The target is a GIY-YIG domain-containing protein from Bradyrhizobium.

Target sequence: MRGEPKAVKAKFGQLIRSPMVQFPNAGERLDVPRLQGVYIIYDPKGRVAHVGRTVRGKRGLHQRLSNHMQGKSSFVAKALDGKGSVLRGRYKYRFIEIKGNRLRAFLEAFAIGQLCPDHIGDGALLSE

Starting antibody Fv, with heavy (HC) and light (LC) chains each numbered sequentially: VH: QVQLLESGAELARPGASVKLSCKASGYTFNFYFIQWVRQRPGQGLEWIGAIHMKFGFIRYSQKFKGKATLTADTSSSTASMQLSSLASEDSAVYYCARQEGNDEYWGQGTSVTVSS VL: DIQMTQSPSSLSASLGGKVTITCKANQDIKRYIAWYQHKPGKGPRLLIYYNKYLASGISSRFSGSGSGRDYSFSISNLEPEDAATYYCLQTYSDASTFGGGTKLEIK

In silico complex, binder last:
């Protein structure tokens, strides 16, 4: 547990400085690594729509962001009426790689509290 | 229509300090970094540092640690850079920029002249 | 801080042509690189971020590519307004670093 609050804060600083990348247009490939991490989704006006983390899926960030575009997430169901295609060419995201499960969970919770995204999933509120 | 309003030109003597300001207008969110860049006469661009307007994270180029001090006032959407112990090599045009992914807004630059 | 070596330092090209500018980092920067245009009397202008993504409102005549330590930036179908100085900026580390710049003249 030593240094965890400091490490979480440092990773949050890195996350909010990471590049903001637009979701790919139809027919384009999603350009994110197949690594574990934490991500932020922004609406077209730059407001924070959603913060999430990967769980232990083998394809990591790529799988998680692809699920959003395919309409396979609580975020898309509730915020976009199930239409994941609305993300394409309009919404943007940031991410960083975080290998450790515990640090990903803490960073996600910290980022949710700091950014106050429009969508809060039930799991995010219970992931203390 | 976001605009960055930089403070006016500065004339200073060696050893003095100056404080440059950069105010964002036409925008209501403070979730962005302000970065500072300079260009000395006849030279290329130099990255000085950056500060997050909401969270106060500060980053400095190694060259400018101890030379530049970045601060932010979120209530007025104003970032400031204090330059200390001015020398002739600090004479330059100083730019601020709002750094937000694929959207960046730049000030027109503030001239600092250090002369005896 | 990460060092960026940009080349060439200057370049002349004809209207309608194509130019390529390179930057080499002294370590892997994992595509965290941006490209800027700078004209006298104006603030710099972001053209490309995160290696290959066009900034808002920037023509697709500008492009970026590369990986690891080696990155390239190209302008195709050159126009008179492209006369400027161009810079790469690594954004991988906490402290960003500009390349030395490339002055482009259009003849």
């Amino acid at each position: 547990m030593r240094g965890e609050p400091k490490a979480v804060k440092a990773k949050f600083g890195q996350l909010i400085r990471s590049p903001m990348v637009q979701f790919p247009n139809a027919g384009e490939r999603l350009d994110v690594p197949r690594l574990q991490g934490v991500y932020i989704i922004y609406d077209p006006k730059g407001r924070v729509a959603h913060v999430g983390r990967t769980v232990r899926g083998k394809r990591g960030l790529h799988q998680r962001l692809s699920n959003h575009m395919q309409g396979k997430s609580s975020f898309v169901a509730k915020a976009l009426d199930g239409k994941g295609s609305v993300l394409r060419g309009r919404y943007k995201y940031r991410f960083i790689e975080i290998k450790g499960n515990r640090l990903r969970a803490f960073l996600e919770a910290f980022a949710i509290g700091q950014l106050c995204p429009d969508h809060i999933g039930d799991g995010a509120l219970l992931s203390e | 229509q976001v605009q960055l309003l930089e403070s006016g030109a500065e004339l200073a003597r060696p050893g003095a300090s100056v404080k440059l300001s950069c105010k964002a207008s036409g925008y209501t969110f403070n979730f962005y970094f302000i970065q500072w860049v300079r260009q000395r006469p006849g030279q290329g661009l130099e990255w000085i540092g950056a500060i997050h307007m909401k969270f106060g994270f500060i980053r400095y180029s190694q060259k400018f640690k101890g030379k530049a001090t970045l601060t932010a006032d979120t209530s007025s959407s104003t970032a400031s850079m204090q330059l200390s112990s001015l020398a002739s090599e600090d004479s330059a045009v100083y730019y601020c920029a709002r750094q937000e992914g694929n959207d960046e807004y730049w000030g027109q630059g503030t001239s600092v002249t250090v002369s005896s | 801080d990460i060092q960026m070596t940009q080349s060439p330092s200057s370049l002349s090209a004809s209207l309608g042509g194509k130019v390529t500018i390179t930057c080499k980092a002294n370590q892997d920067i994992k595509r965290y690189i941006a490209w800027y245009q700078h004209k006298p009397g104006k603030g710099p202008r972001l053209l490309i971020y995160y290696n290959k993504y066009l900034a808002s409102g920037i023509s697709s005549r500008f492009s970026g590519s590369g990986s690891g330590r080696d990155y390239s930036f190209s302008i195709s179908n050159l126009e008179p307004e492209d006369a400027a100085t161009y810079y790469c900026l690594q954004t991988y580390s906490d402290a960003s670093t500009f390349g030395g710049g490339t002055k482009l003249e259009i003849k």

All structures and outcomes here are computed predictions, not lab measurements.

## Step 1

LC Thr91Pro + Ser93Gly, both in CDR-L3, ranks far worse than the starting design. Thr91 has no steady target contact, while Ser93 makes a backbone hydrogen bond to target Arg17. Proline restricts a backbone and glycine loosens it, so the pair may reshape the loop, but the variant has no reliable pose to check.

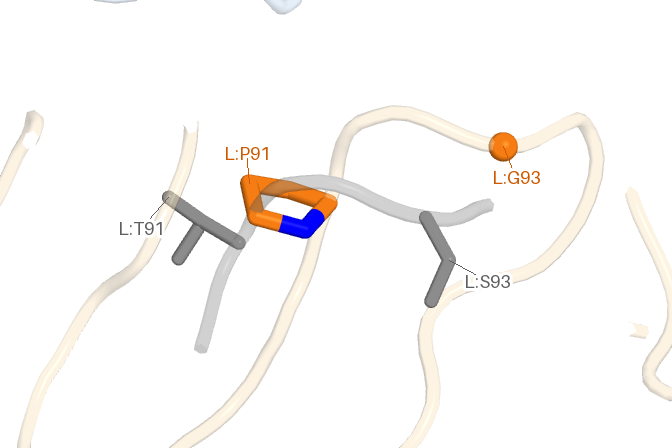
LC Ser93Gly and Thr91Pro, with old side chains gray and new ones orange; target residues would be blue, but none is near enough to draw. These views use one predicted model apiece and draw its polar contacts as dashes; the text counts only contacts that most of the models share.

## Step 2

HC Phe33Trp + LC Lys30Arg is predicted to boost binding and becomes the running best. In CDR-H1, tryptophan keeps phenylalanine's packing against target Ile16 and Arg17 and adds a hydrogen bond to the Ile16 backbone, something phenylalanine's ring cannot donate. In CDR-L1, arginine forms a salt bridge with target Glu97 where lysine had no steady partner. Either could account for the gain.

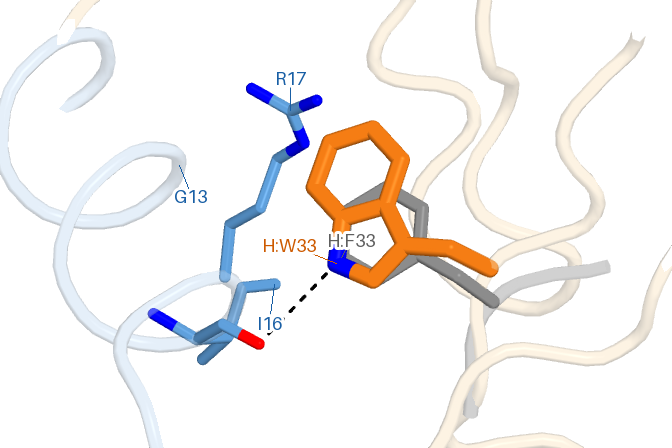
HC Phe33Trp beside target Gly13, Ile16 and Arg17.

## Step 3

LC Tyr49Lys + Ser93Lys + Asp94Gly is strongly disfavored by the calculation, and no dependable pose emerges. In the running best, framework Tyr49 hydrogen-bonds to the target Met20 backbone, and Ser93 and Asp94 make backbone hydrogen bonds to target Arg17. Adding positive charge and removing an acid beside that arginine plausibly causes repulsion.

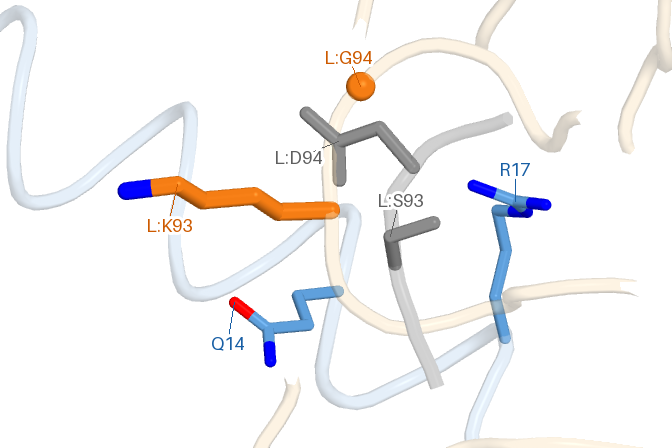
LC Asp94Gly and Ser93Lys near target Gln14 and Arg17.

## Step 4

HC Phe57Tyr + LC Arg31His + LC Tyr50Val is expected to hurt badly. The edits touch three patches: Phe57 lies against target Lys9, Phe12, Gly13 and Ile16, Arg31 pairs with target Asp31, and Tyr50 covers target Pro19 and Val21. Histidine is mostly uncharged and valine covers less surface, but with no trustworthy pose the blame stays shared.

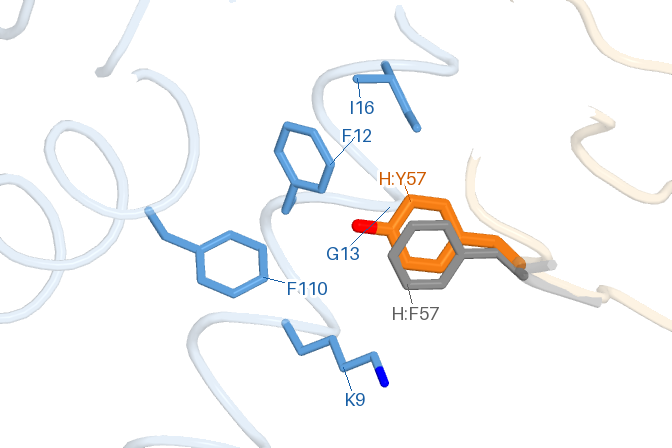
HC Phe57Tyr, overlaid on the earlier pose, with target Lys9, Phe12, Gly13, Ile16 and Phe110.

## Step 5

HC Phe57Leu + HC Gly101Tyr + LC Tyr49His ranks worse. Leu57 retains only target Lys9 from phenylalanine's contacts. Tyr101 adds packing on target Ser18 and Pro19, but His49 loses the hydrogen bond to the target Met20 backbone, perhaps because it is shorter than tyrosine. HC Trp33 also loses its bond to target Ile16, and new contacts elsewhere apparently fail to compensate.

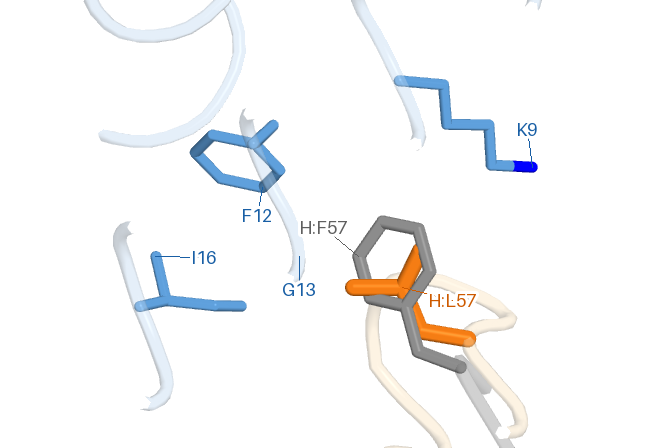
HC Phe57Leu with target Lys9, Phe12, Gly13 and Ile16.

## Step 6

HC Trp33Tyr + LC Arg30Lys ranks about level with the running best, which stays. Tyrosine still packs against target Ile16 and Arg17, and hydrogen-bonds to the target Gly13 backbone instead. Lys30 only grazes target Glu97. This suggests that the salt bridge is dispensable here and that either hydrogen-bonding aromatic suits HC 33.

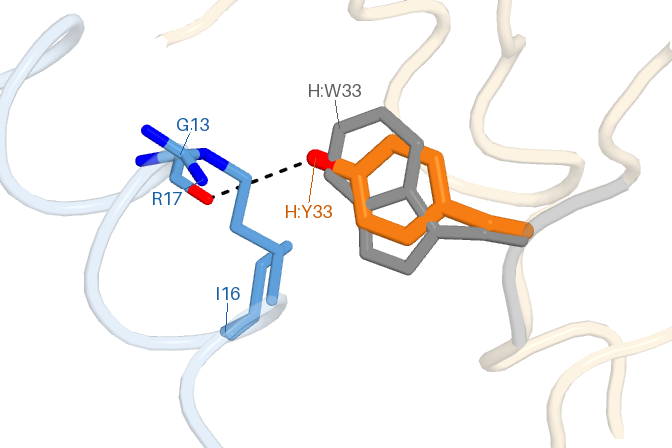
HC Trp33Tyr next to target Gly13, Ile16 and Arg17.

## Step 7

LC Arg31His + Tyr49Ile is computed to be highly unfavorable, leaving no credible pose. Histidine is a poor substitute in the salt bridge to target Asp31, and isoleucine has no hydroxyl for the target Met20 backbone. Both positions have featured in earlier losses, though never alone.

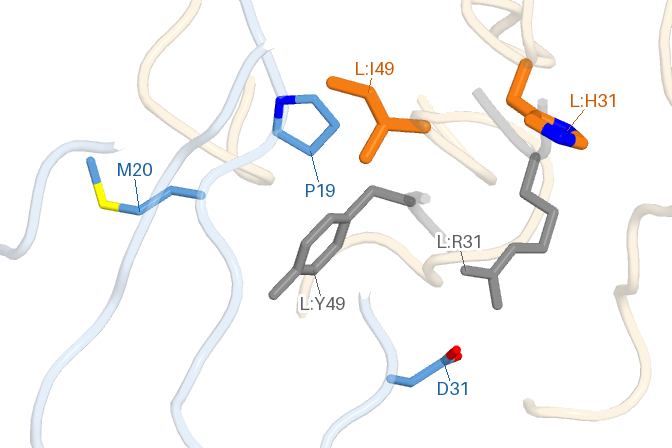
LC Tyr49Ile and Arg31His with target Pro19, Met20 and Asp31.

## Step 8

LC Ser93Gly + Ser96Pro is predicted to diminish binding sharply. Both serines hydrogen-bond to target Arg17, Ser93 through its backbone. As in step 1, a glycine and a proline together may distort CDR-L3, though the pose is too uncertain to tell.

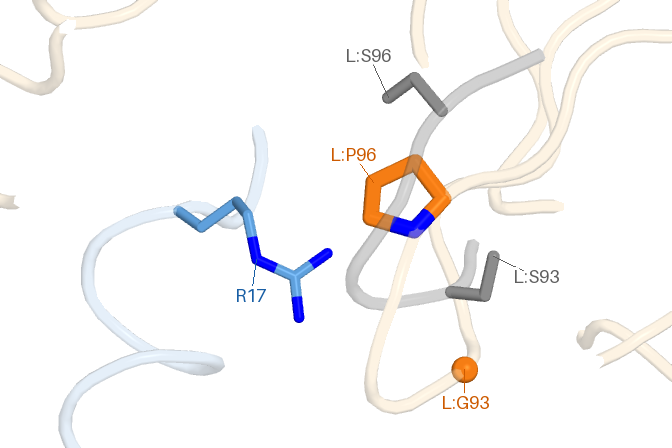
LC Ser96Pro and Ser93Gly beside target Arg17.

## Step 9

HC Phe55Ser + LC Tyr32Leu ranks far worse and yields no convincing pose. Phe55, in CDR-H2, sits against target Phe12, Ile16, Gln114 and Leu115, a largely nonpolar helical patch that small, polar serine would probably leave exposed. Leucine also removes the ring resting on target Pro19.

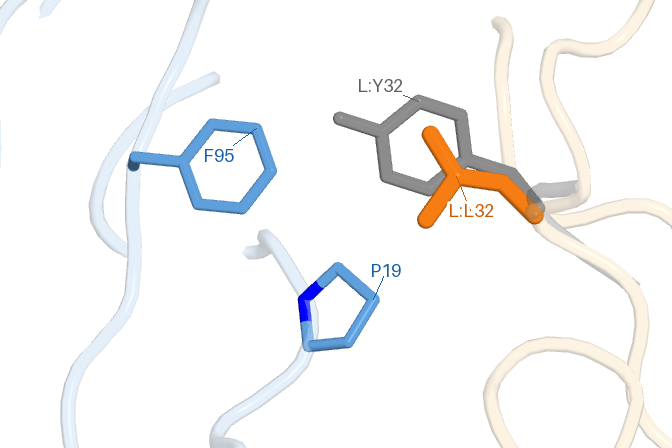
LC Tyr32Leu, superposed on the earlier pose, with target Pro19 and Phe95.

## Step 10

HC Phe57Leu + Arg59Leu, both in CDR-H2, is favored by the calculation and becomes the running best. Leu57 again touches only target Lys9. Arg59 merely brushed the target helix, whereas Leu59 packs against target Arg17, likely replacing an unwelcome positive charge with nonpolar contact. HC Trp33 also gains packing on target Gly13, and LC Asp94 a hydrogen bond to target Gln14.

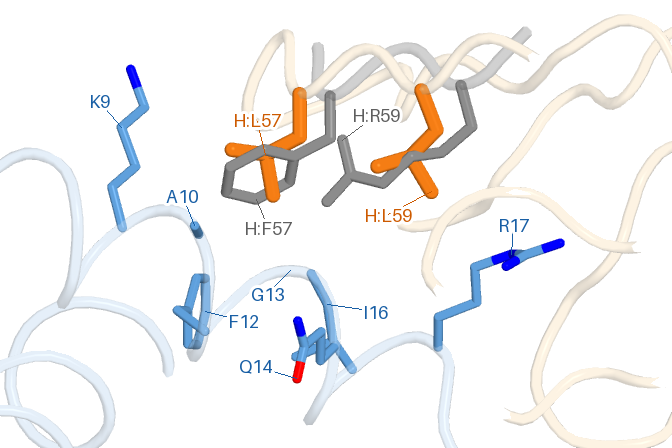
HC Phe57Leu and Arg59Leu along target Lys9, Ala10, Phe12, Gly13, Gln14, Ile16 and Arg17.

## Step 11

HC Leu57Tyr + LC Tyr50Met is computed to be unfavorable. Tyr57 regains the broad contact with the target helix and hydrogen-bonds to the target Lys9 backbone. However, Met50 keeps target Pro19 but loses Val21, and the LC Arg31 salt bridge and LC Asp94 bond to target Gln14 disappear. A richer local contact need not improve the whole interface.

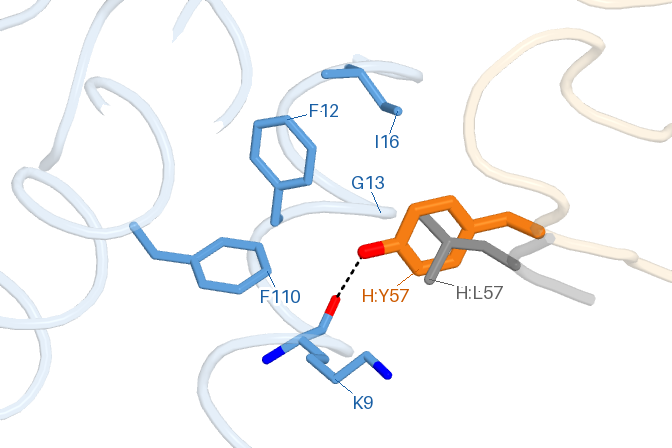
HC Leu57Tyr with target Lys9, Phe12, Gly13, Ile16 and Phe110.

## Step 12

HC Phe31Glu + LC Ser93Gly + LC Ala95Thr is computed to be roughly neutral and is not kept. HC 31 has no steady contact before or after, and Thr95 only skims target Arg17. Gly93 makes a backbone hydrogen bond to that arginine, which the serine now hardly reaches. So glycine can be tolerated here, at least without a new proline nearby.

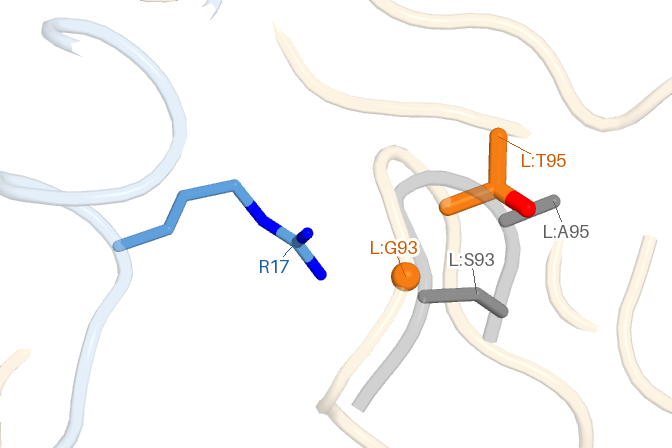
LC Ser93Gly and Ala95Thr near target Arg17.

## Step 13

LC Tyr32Phe + Ser96Thr is expected to make little difference, so the running best stands. Phenylalanine holds target Pro19 and adds Phe95, suggesting that the hydroxyl is expendable. Thr96 loses serine's hydrogen bond to target Arg17 with no evident net cost.

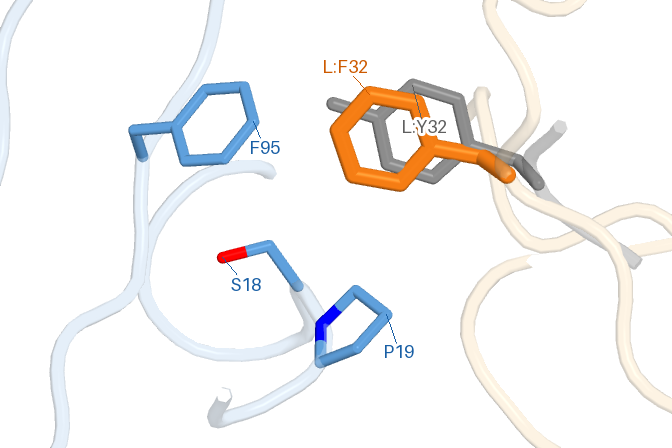
LC Tyr32Phe with target Ser18, Pro19 and Phe95.

## Step 14

LC Arg30Trp + Tyr53Ile is heavily disfavored by the calculation. Trp30 trades the target Glu97 salt bridge for packing on target Leu35 and Lys99. Ile53, in CDR-L2, keeps target Val21 but cannot hydrogen-bond to target Asp31, and HC Asn102 loses its hold on target Met20. Nonpolar bulk seems a poor exchange for polar partners at these acids.

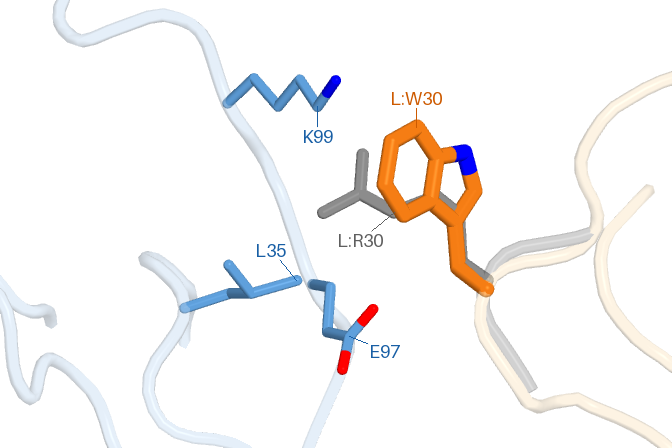
LC Arg30Trp, with the old binder laid onto the new pose, near target Leu35, Glu97 and Lys99.

## Step 15

HC Leu59Arg + LC Arg31Lys is expected to hurt. Arg59 hydrogen-bonds to the target Ala10 backbone but gives up the packing on target Arg17. Lys31 keeps its charge yet scarcely reaches target Asp31, so arginine's length and forked tip may matter.

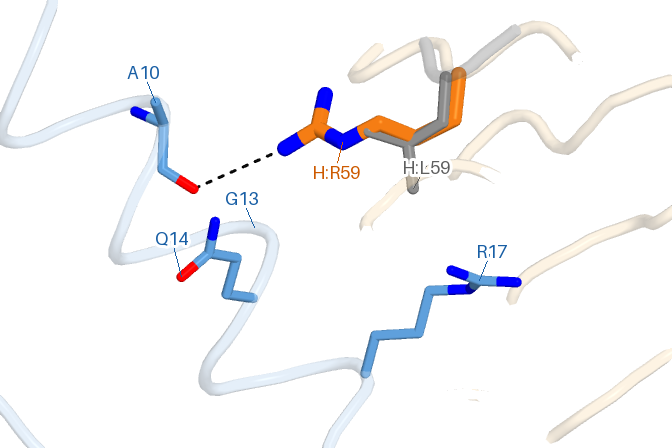
HC Leu59Arg with target Ala10, Gly13, Gln14 and Arg17.

## Step 16

HC Asn102Tyr + LC Tyr50Trp + LC Asp94Leu is predicted to diminish binding greatly. In CDR-H3, Tyr102 packs on target Met20 and Lys92 but loses asparagine's hydrogen bond to the Met20 backbone. Trp50 adds target Phe95 to its contacts, while Leu94 loses the hydrogen bond to target Gln14 and removes an acid beside target Arg17. The lost polar interactions may outweigh the extra packing.

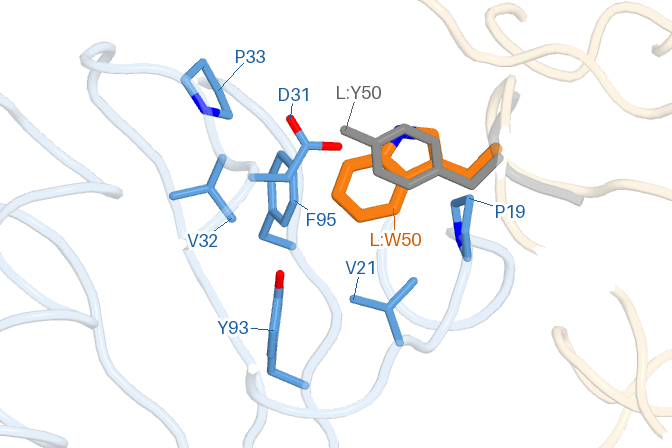
LC Tyr50Trp among target Pro19, Val21, Asp31, Val32, Pro33, Tyr93 and Phe95.

## Step 17

LC Asn51Ser + Thr91Pro + Ser96Gln ranks better and becomes the running best. Position 51, in CDR-L2, has no steady contact either way, and Pro91 and Gln96 only graze target Arg17. Hydrogen bonds from Ser96 and the Asp94 backbone to Arg17 disappear, though Asp94 has a salt bridge to it in this model. The edited residues' contacts do not explain the gain. Pro91, part of the loss in step 1, is evidently acceptable in this setting.

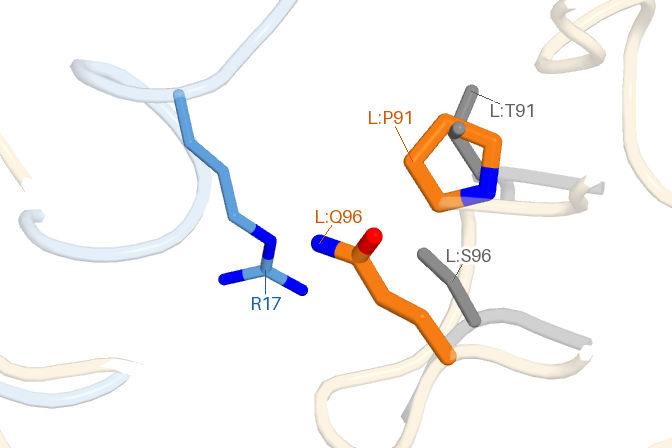
LC Ser96Gln and Thr91Pro beside target Arg17.

## The resulting design

The overall best carries HC Phe33Trp + Phe57Leu + Arg59Leu and LC Lys30Arg + Asn51Ser + Thr91Pro + Ser96Gln. It ranks far better than the start, with a confidently predicted interface.

Final sequence: VH: QVQLLESGAELARPGASVKLSCKASGYTFNFYWIQWVRQRPGQGLEWIGAIHMKFGLILYSQKFKGKATLTADTSSSTASMQLSSLASEDSAVYYCARQEGNDEYWGQGTSVTVSS VL: DIQMTQSPSSLSASLGGKVTITCKANQDIRRYIAWYQHKPGKGPRLLIYYSKYLASGISSRFSGSGSGRDYSFSISNLEPEDAATYYCLQPYSDAQTFGGGTKLEIK

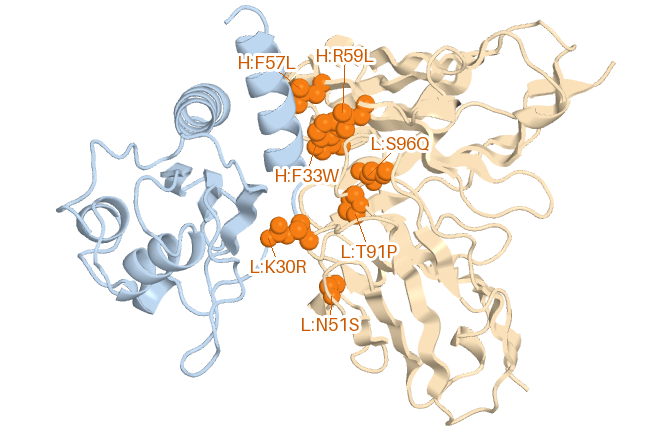
The whole final complex, target pale blue and binder pale orange, with side chains that differ from the start as orange spheres.

## What this target wants

Every step combines edits, so single-position preferences are inferences. Against the target helix from Lys9 to Arg17, the predictions favor mostly nonpolar cover: tryptophan or tyrosine at HC 33, phenylalanine at HC 55, and leucines at HC 57 and 59, with HC His52 against target Ile16. Near target Gln14 and Arg17, they favor aspartate at LC 94.

Along the target's Pro19 to Val21 loop, they favor an aromatic ring at LC 32 and tyrosine at LC 50, with LC Tyr49 and HC Asn102 bonding to the Met20 backbone. Target Asp31 is best served by LC Arg31, Lys52 and Tyr53. LC Arg30 suits target Glu97 but appears less essential.

The predictions disfavor added positive charge near target Arg17, replacing LC Arg31, Tyr49 or Tyr50, trading hydrogen bonds for bulk, and introducing glycine and proline together in CDR-L3.